# An antibody Fv against ribosomal protein uL24

The site on uL24, a large ribosomal subunit protein from Actinomycetota, poses a problem of mixed chemistry. Glutamates lie close to lysines and arginines, with short hydrophobic stretches of strand and several loops between them. A binder has to replace the water around these groups with suitable partners. Every binding outcome here is a prediction drawn from a modeled complex of target and binder, and neither structures nor outcomes were measured.

Target sequence: MPGVDVKKDDTVQVMTGKSRGHQGRVVRVLPKDGRVLVEGGAMAKKHQRATGRRSTSGQQLQQGGIIDMELYVDISNVQIVCKSCGRPTRVGHEVGSDGTKVRICRKCEAEL

Starting Fv: VH: QVQLKQSDAELVKPGASVKISCKASGYNIADRNIHWVKQKPEQGLDWIGYIRPKDDETKYNEKFKDKVTLTADKSSSTASMHLNSLTSEDSAVYFCKRRNVFVSYWGQGTTLTVSS VL: DILMTQSHKFMSTSVGDRVSITCKASQDVSNLVAWYQQKPGRSPKVLIYSASNRATGVPDRFTGSGSGTDFTLTISNVQSEDLTDYFCQQEYSEPETFGVGTKLELK

Backbone model:
């Protein structure tokens, strides 16, 4: 597996598939699976149904209201949304003279 | 090693246009954006925008988008800023810089004086 | 736009003293603040990046601290060459913005 540049709490955009264009916060990184868990869409917030049933695979439970869904997405299918310029970007890197490495936006070159 | 050398000071009349240049050495100019910053006495610094010399993509601070045009010429390793319709409010020192998290590289500055 | 406020335009000090220059962001900018020194007629020189890390070649007497909205540049054992201008910059969000600066003067 390539190194994982996406981290918990990054905002990402889904670049392919059914959820293309969706932006959400990374809840969890699953390096062994090559996936990330992304918060569901910006929907009106409502109480979850009282059944206690849960979905972690991007399924939406369609019972009585709009429920925020968490999406499992392949890491190769997301890009970090740069907080500085607001655009989804591939990750660049900079290395300091002491070997410190940071992630940067390939578009505006701000630290991610 | 990395050096940005800017063109000389300019004295121009209101209504004119001016071009300020920034020559990069010590690296391939296509590898990084060139940013521009305006500094007026007692008003501090304003970020103007950047150009990506690789593909000429530009981004402008909204307050400068009608005043400034950024260009780059990879063959001469030179980025340029064109300012139009000059007024006394454009009198300032202008810097080019190459952004870097650890140490940004700044040109020496170009003083623009707009006076009748 | 994120406003970077340096509350003092001028600060008086003596050689050998300890002085602290403050900068407040109008919103959380994490640790993405740089501090610059600028001498008259010269381009800015980075002293501190990412709030607390000294740039290469910067003397140990310069230290940075803070995160979120409140940031401090501290100069211990002030030298005569330190009597110049200092400003902060946020690199968190476009447009990147700067404090108006604090001039350090001889008392």
């Amino acid at each position: 597996m390539p190194g994982v540049d996406v981290k918990k709490d990054d905002t990402v955009q889904v670049m392919t598939g059914k959820s293309r264009g969706h932006q959400g916060r990374v809840v969890r990184v699953l390096p062994k699976d090559g996936r990330v868990l992304v918060e569901g869409g910006a929907m009106a917030k409502k109480h979850q149904r009282a059944t206690g049933r849960r979905s972690t695979s991007g399924q939406q439970l369609q019972q009585g209201g709009i429920i925020d869904m968490e999406l499992y997405v392949d890491i190769s299918n997301v890009q970090i949304v740069c907080k500085s310029c607001g655009r989804p970007t591939r990750v660049g890197h900079e290395v300091g003279s002491d070997g410190t490495k940071v992630r940067i936006c390939r578009k505006c070159e701000a630290e991610l | 090693q990395v050096q940005l050398k800017q063109s000389d000071a300019e004295l121009v009349k209101p209504g004119a246009s001016v071009k300020i240049s920034c020559k990069a050495s010590g690296y391939n100019i296509a590898d990084r954006n060139i940013h521009w910053v305006k500094q007026k006495p007692e008003q501090g610094l304003d970020w103007i925008g950047y150009i990506r010399p690789k593909d000429d993509e530009t981004k402008y601070n909204e307050k400068f988008k009608d005043k400034v045009t950024l260009t780059a010429d990879k063959s001469s390793s030179t980025a340029s800023m064109h300012l139009n319709s000059l007024t006394s409010e454009d009198s300032a020192v202008y810097f080019c810089k190459r952004r870097n998290v650890f140490v940004s590289y700044w040109g020496q500055g170009t003083t623009l004086t707009v006076s009748s | 736009d994120i406003l970077m406020t340096q509350s003092h335009k001028f600060m008086s000090t003596s050689v050998g003293d300890r002085v602290s220059i403050t900068c407040k962001a109008s919103q959380d900018v994490s640790n993405l603040v740089a501090w610059y020194q600028q001498k008259p007629g010269r381009s800015p020189k980075v002293l501190i990046y990412s709030a607390s890390n000294r740039a290469t070649g910067v003397p140990d007497r310069f230290t940075g601290s803070g995160s979120g909205t409140d940031f401090t540049l501290t100069i211990s054992n002030v030298q005569s060459e330190d009597l110049t201008d200092y400003f902060c910059q946020q690199e968190y969000s476009e447009p990147e913005t700067f404090g108006v600066g604090t001039k350090l003067e001889l008392k």

Binder residues carry H: or L: for the heavy or light chain, and unprefixed residues belong to the target. Numbering is sequential along each chain. Each variant is built on, and compared with, the template, meaning the best design so far.

## CDR-L3 and CDR-H1 at the target's loops

The first change, L:E94P in CDR-L3, makes predicted binding weaker. L:Glu94 hydrogen-bonds to Ser84 through its backbone and packs against Ser84 and Cys85, whereas proline only rests on Ser84. Proline has no backbone NH to donate and restricts the loop's shape, either of which could explain the lost bonds.

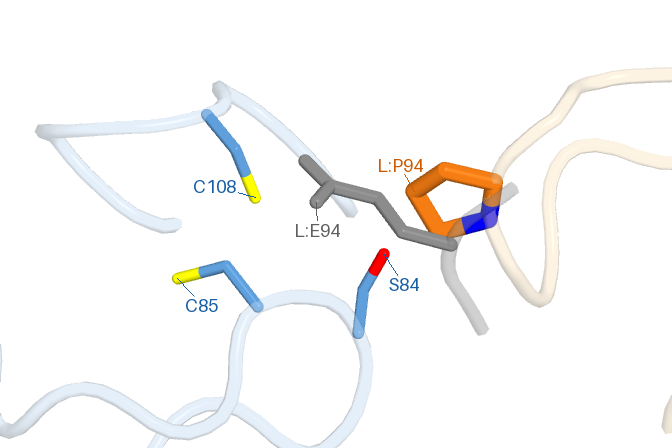
L:E94P beside Ser84, Cys85 and Cys108, with the old side chain in gray, the new one in orange and target residues in blue. In every panel, a dashed line is a polar contact in that particular model; the text goes by what most predictions agree on, which may be fewer bonds.

Pairing H:N33T in CDR-H1 with L:E94S also gives weaker predicted binding. Threonine adds a hydrogen bond to Glu109 and touches Cys108, but lacks the bond H:Asn33 makes to the backbone of Lys107. Serine keeps the backbone-to-backbone bond with Ser84 but leaves Cys85. Either change could be responsible.

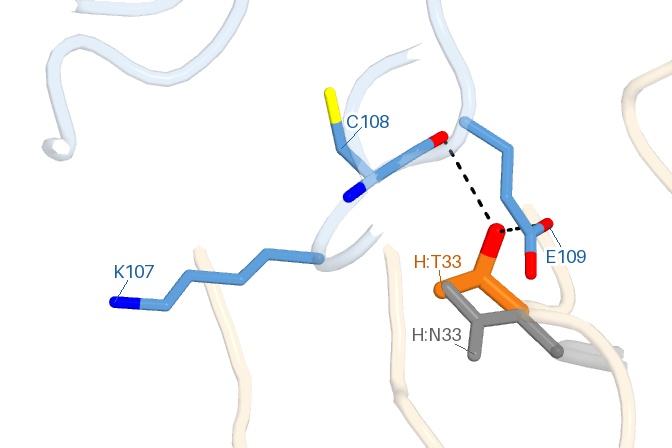
H:N33T with Lys107, Cys108 and Glu109.

## CDR-H3 and CDR-H2 along the strands

With H:F102V in CDR-H3 and L:S50A in CDR-L2, predicted binding is weaker. The ring of H:Phe102 spreads over Glu94, Val95, Gly96, Thr100 and Val102. Valine packs only on Val102, though its backbone bonds to Glu94. L:Ser50 and its replacement both just graze Glu111, so the loss of ring coverage is the likelier cause.

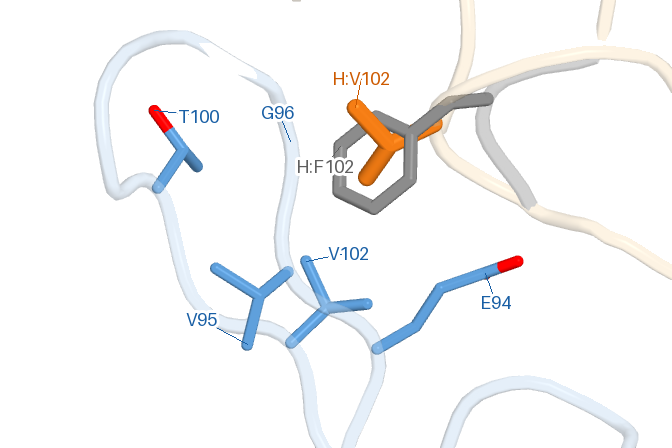
H:F102V with Glu94, Val95, Gly96, Thr100 and Val102.

Next door, H:V101L weakens predicted binding. H:Val101 sits against Val102 and Glu111 while its backbone bonds to Glu94. Leucine loses that bond and only brushes Glu94, Ile104 and Glu111. The extra carbon brings no extra packing, which suggests that shape matters here more than hydrophobicity.

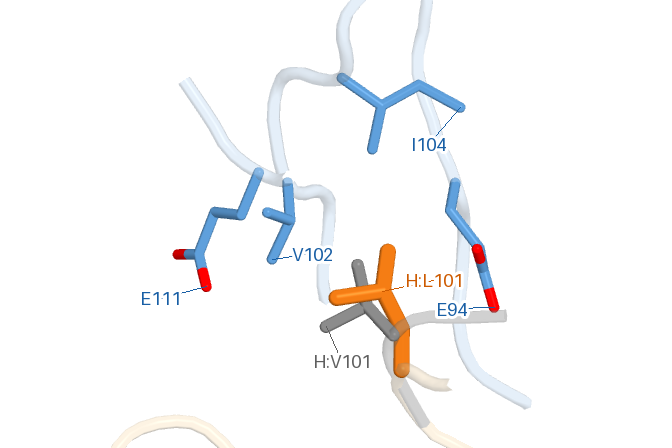
H:V101L with Glu94, Val102, Ile104 and Glu111.

A variant combining H:Y50E in CDR-H2, H:F102S and L:S50T has much weaker predicted binding. It removes the tyrosine that bonds to Arg87 and packs on Cys108, along with the phenylalanine covering the strands. The model finds no reliable placement for this variant, so its new contacts cannot be read. Losing both aromatic rings is a plausible cause.

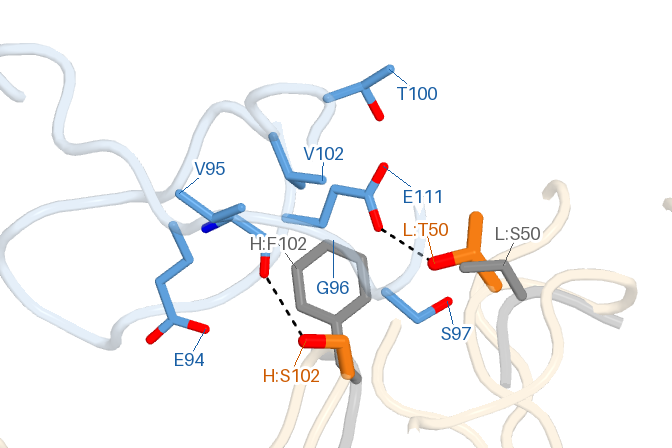
H:F102S and L:S50T with Glu94, Gly96, Ser97, Val102 and Glu111.

Predicted binding is weaker for H:Y50N alone. Asparagine makes no lasting contact with the target, so the Arg87 bond and the Cys108 packing both go. Its amide can form hydrogen bonds, but it probably lacks the reach and flat surface that tyrosine supplies.

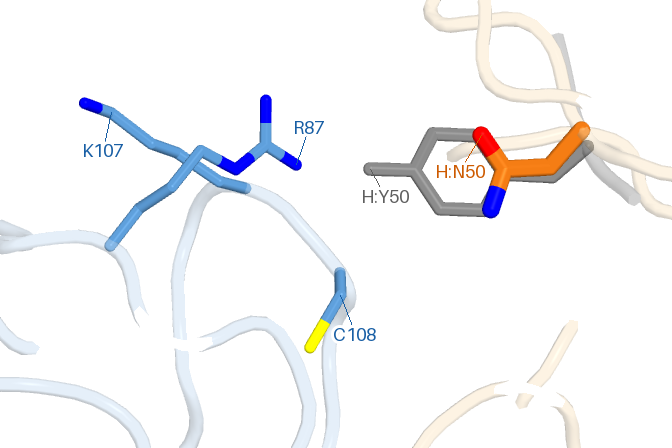
H:Y50N with Arg87, Lys107 and Cys108.

## Backbone contacts at Lys107 and Ser84

H:N33R leaves predicted binding much weaker, and the modeled complex has no dependable arrangement. Arginine might look like a partner for Glu109, but H:Asn33 already lies against that residue while bonding to the Lys107 backbone. A long, charged side chain may simply not fit there.

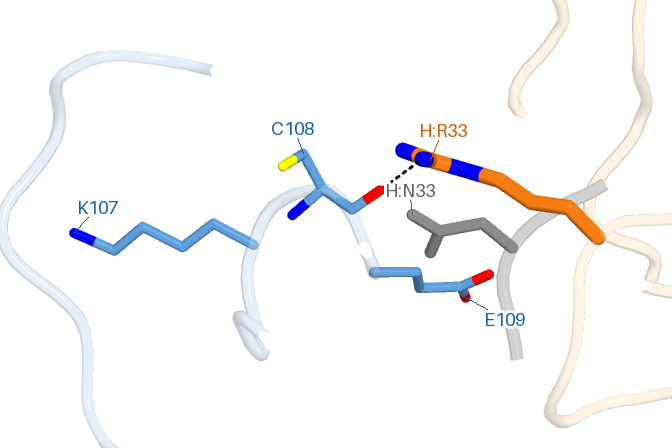
H:N33R with Lys107, Cys108 and Glu109.

For L:E94D, predicted binding is weaker. Aspartate keeps the charge and still hydrogen-bonds to Ser84, but the backbone-to-backbone bond and the packing on Ser84 and Cys85 disappear. All three replacements at this position lose Cys85, suggesting that glutamate's length matters.

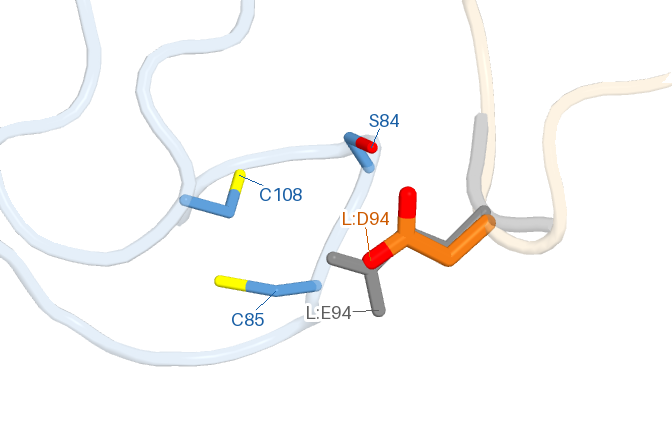
L:E94D with Ser84, Cys85 and Cys108.

## CDR-L1, CDR-H1 and the target's glutamates

L:L32H in CDR-L1 makes predicted binding stronger. Leucine and histidine both pack on Glu111. A polar ring may be a better neighbor for a carboxylate than a hydrocarbon is, but no new bond appears, so the contacts leave the gain unexplained. Elsewhere, H:Lys54 now lies near the like-charged Arg106. This variant becomes the template.

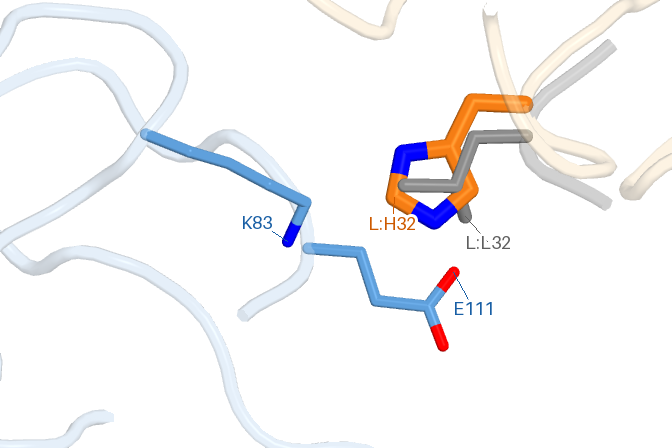
L:L32H with Lys83 and Glu111.

Adding H:I29F in CDR-H1 and L:H32K gives stronger predicted binding again. Lysine forms a salt bridge with Glu111, where histidine only packed. Neither H:Ile29 nor H:Phe29 holds a contact with the target, yet H:His35 now bonds to Glu109 and H:Arg52 to the Arg106 backbone. The salt bridge is the most direct explanation, though an indirect effect of phenylalanine is possible. Both changes carry forward.

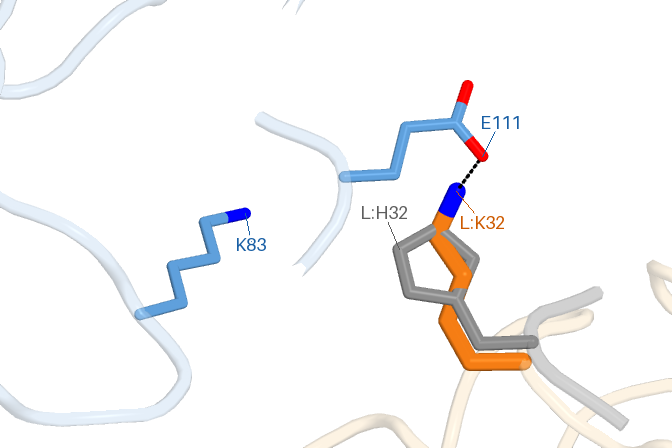
L:H32K with Lys83 and Glu111.

When the reversal H:F29I is combined with H:D56G in CDR-H2, predicted binding is weaker. Neither position has a steady target contact before or after, but the new H:His35 and H:Arg52 bonds vanish. Phenylalanine may support the loops from behind, or glycine may loosen CDR-H2, and this variant cannot separate the two.

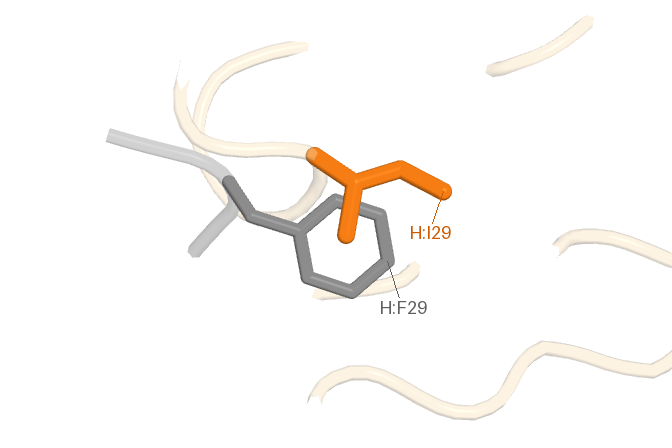
H:F29I, with no target residue near enough to be drawn.

Predicted binding becomes much weaker with H:R32N in CDR-H1. In the template, this arginine forms salt bridges with Glu94 and Glu109. Asparagine is shorter and neutral, and the variant has no trustworthy modeled position on the target. A long cation between these acids appears central to the interface.

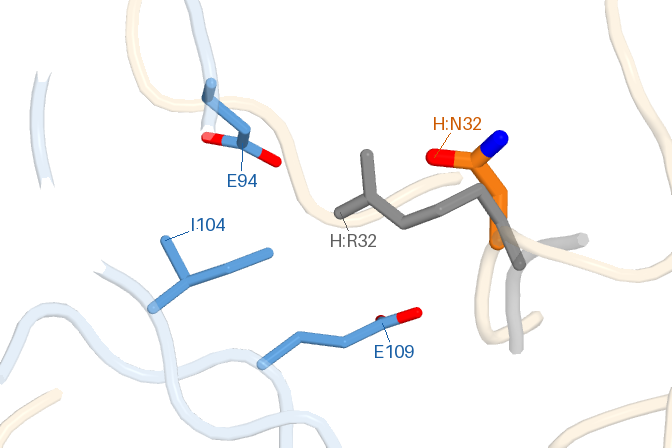
H:R32N laid onto the template's pose, with Glu94, Ile104 and Glu109.

## Around Arg106, Cys108 and Lys83

Together, H:K54E in CDR-H2, H:N100S in CDR-H3 and L:S93R in CDR-L3 make predicted binding stronger. H:Lys54 has no steady contact in this template, while glutamate forms a salt bridge with Arg106. H:Ser100 hydrogen-bonds to Glu94, on which asparagine was only packing. L:Arg93 reaches the Lys83 backbone, where serine barely made contact. Each offers a suitable polar partner, so none can take sole credit. All three enter the template.

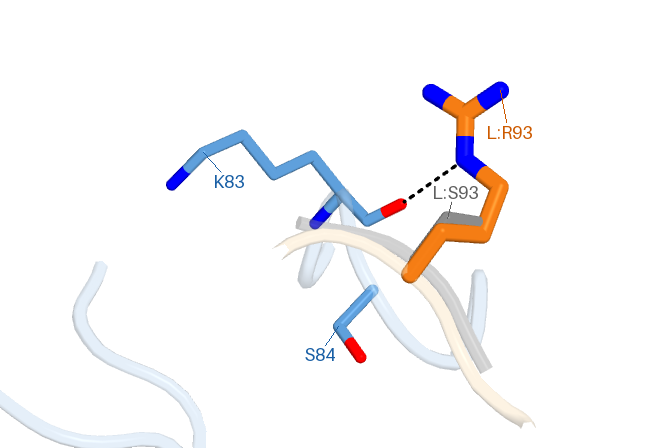
L:S93R with Lys83 and Ser84.

The combination of H:R99D in CDR-H3, L:T56S in CDR-L2 and L:R93I yields much weaker predicted binding. H:Arg99 bonds to the Cys108 backbone and packs on Glu109 and Ala110. Aspartate gives up these contacts and brings negative charge near Glu94 and Glu109. Serine drops the bond from L:Thr56 to Ser97, and isoleucine drops the bond to Lys83. Charge repulsion is a likely contributor, but it is not tested alone.

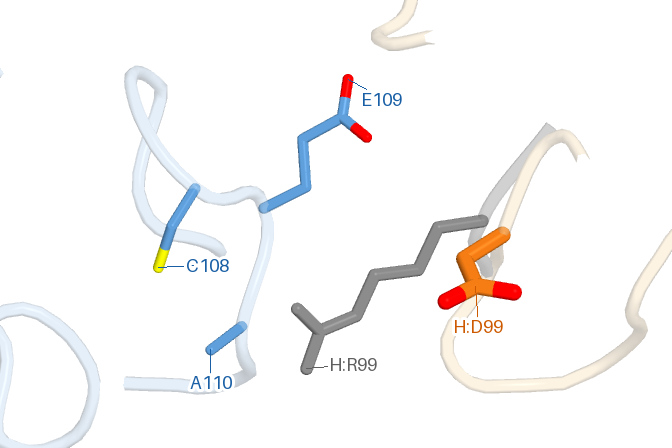
H:R99D with Cys108, Glu109 and Ala110.

## Packing surfaces of CDR-H3 and the light chain

H:V101L returns, now with L:T56Y, and predicted binding is weaker. This time leucine keeps the backbone bond to Glu94 and packs on Val102 and Glu111, but it loses the packing on Glu94. Tyrosine trades the Ser97 hydrogen bond for packing on Gly96 and Ser97. H:Arg32 also loses its salt bridge to Glu94. Both leucine variants disturb the contact between those two residues, hinting at a poor local fit.

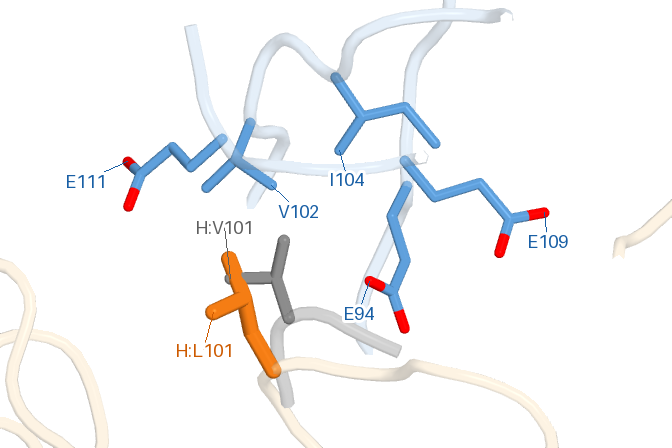
H:V101L with Glu94, Val102, Ile104, Glu109 and Glu111.

L:Y92F in CDR-L3 leaves predicted binding about the same. Either ring only skims Lys83 and Ser84, so the hydroxyl seems to contribute little. The template keeps tyrosine.

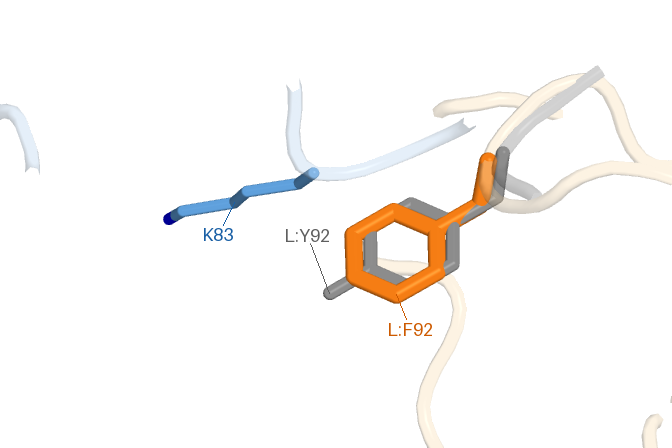
L:Y92F with Lys83.

With H:F102M, predicted binding is weaker. Methionine covers much of the same strand surface and bonds to Glu94 through its backbone, but it misses Val102. The distant salt bridge from H:Glu54 to Arg106 also goes. A flexible chain may seat the loop less firmly than a rigid ring.

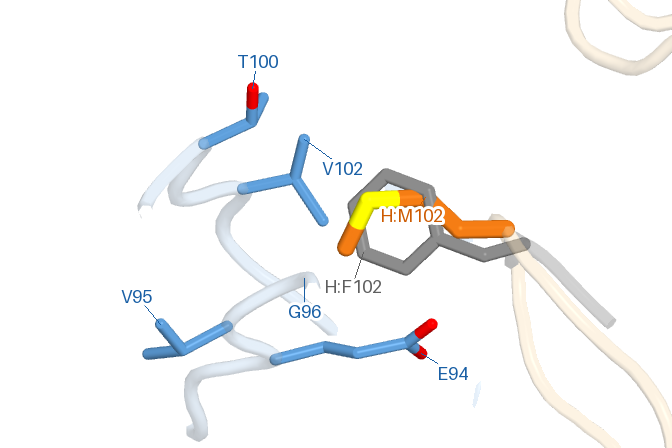
H:F102M with Glu94, Val95, Gly96, Thr100 and Val102.

H:F102I likewise weakens predicted binding. Isoleucine packs on Glu94 and makes the same backbone bond, leaving the rest of the patch uncovered. Valine, methionine and isoleucine all gain that bond while covering less surface, which suggests that the bond cannot make up for the ring.

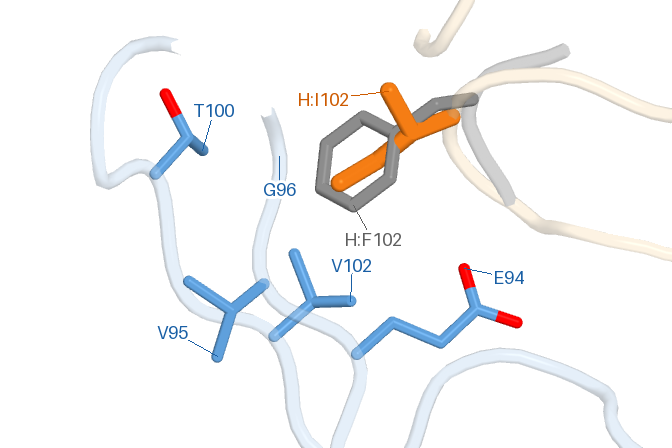
H:F102I with Glu94, Val95, Gly96, Thr100 and Val102.

## The whole interface

The best design carries H:I29F, H:K54E, H:N100S, L:L32K and L:S93R. Its predicted binding is much stronger than that of the starting Fv, and its interface is modeled with confidence.

Final Fv: VH: QVQLKQSDAELVKPGASVKISCKASGYNFADRNIHWVKQKPEQGLDWIGYIRPEDDETKYNEKFKDKVTLTADKSSSTASMHLNSLTSEDSAVYFCKRRSVFVSYWGQGTTLTVSS VL: DILMTQSHKFMSTSVGDRVSITCKASQDVSNKVAWYQQKPGRSPKVLIYSASNRATGVPDRFTGSGSGTDFTLTISNVQSEDLTDYFCQQEYREPETFGVGTKLELK

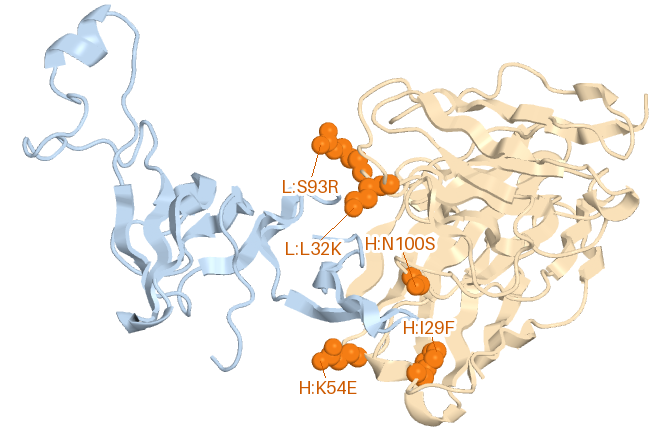
The final complex, with the target in pale blue, the binder in pale orange and side chains that differ from the start as orange spheres.

The predictions favor a binder that answers this target's charges one by one. H:Arg32 serves Glu94 and Glu109, L:Lys32 serves Glu111, and H:Glu54 and H:Glu57 meet Arg106 and Arg87. The strands favor a broad aromatic ring at H:Phe102 beside a compact H:Val101, while H:Tyr50 spans Arg87, Lys107 and Cys108.

The target's loops call for hydrogen-bond partners of suitable reach: a small H:Asn33 at the Lys107 backbone, long H:Arg99 and L:Arg93 at the backbones of Cys108 and Lys83, and L:Glu94 alongside Ser84 and Cys85. H:Ser100 and L:Thr56 add hydrogen bonds to Glu94 and Ser97. The support for H:Phe29, H:Glu54, H:Arg99, H:Ser100, L:Lys32, L:Thr56 and L:Arg93 comes from combined changes, so their individual worth is less certain.

The predictions argue against replacing the rings of H:Tyr50 and H:Phe102, enlarging H:Asn33 or H:Val101, and shortening L:Glu94. Above all, they disfavor taking away the positive charge that faces Glu94 and Glu109.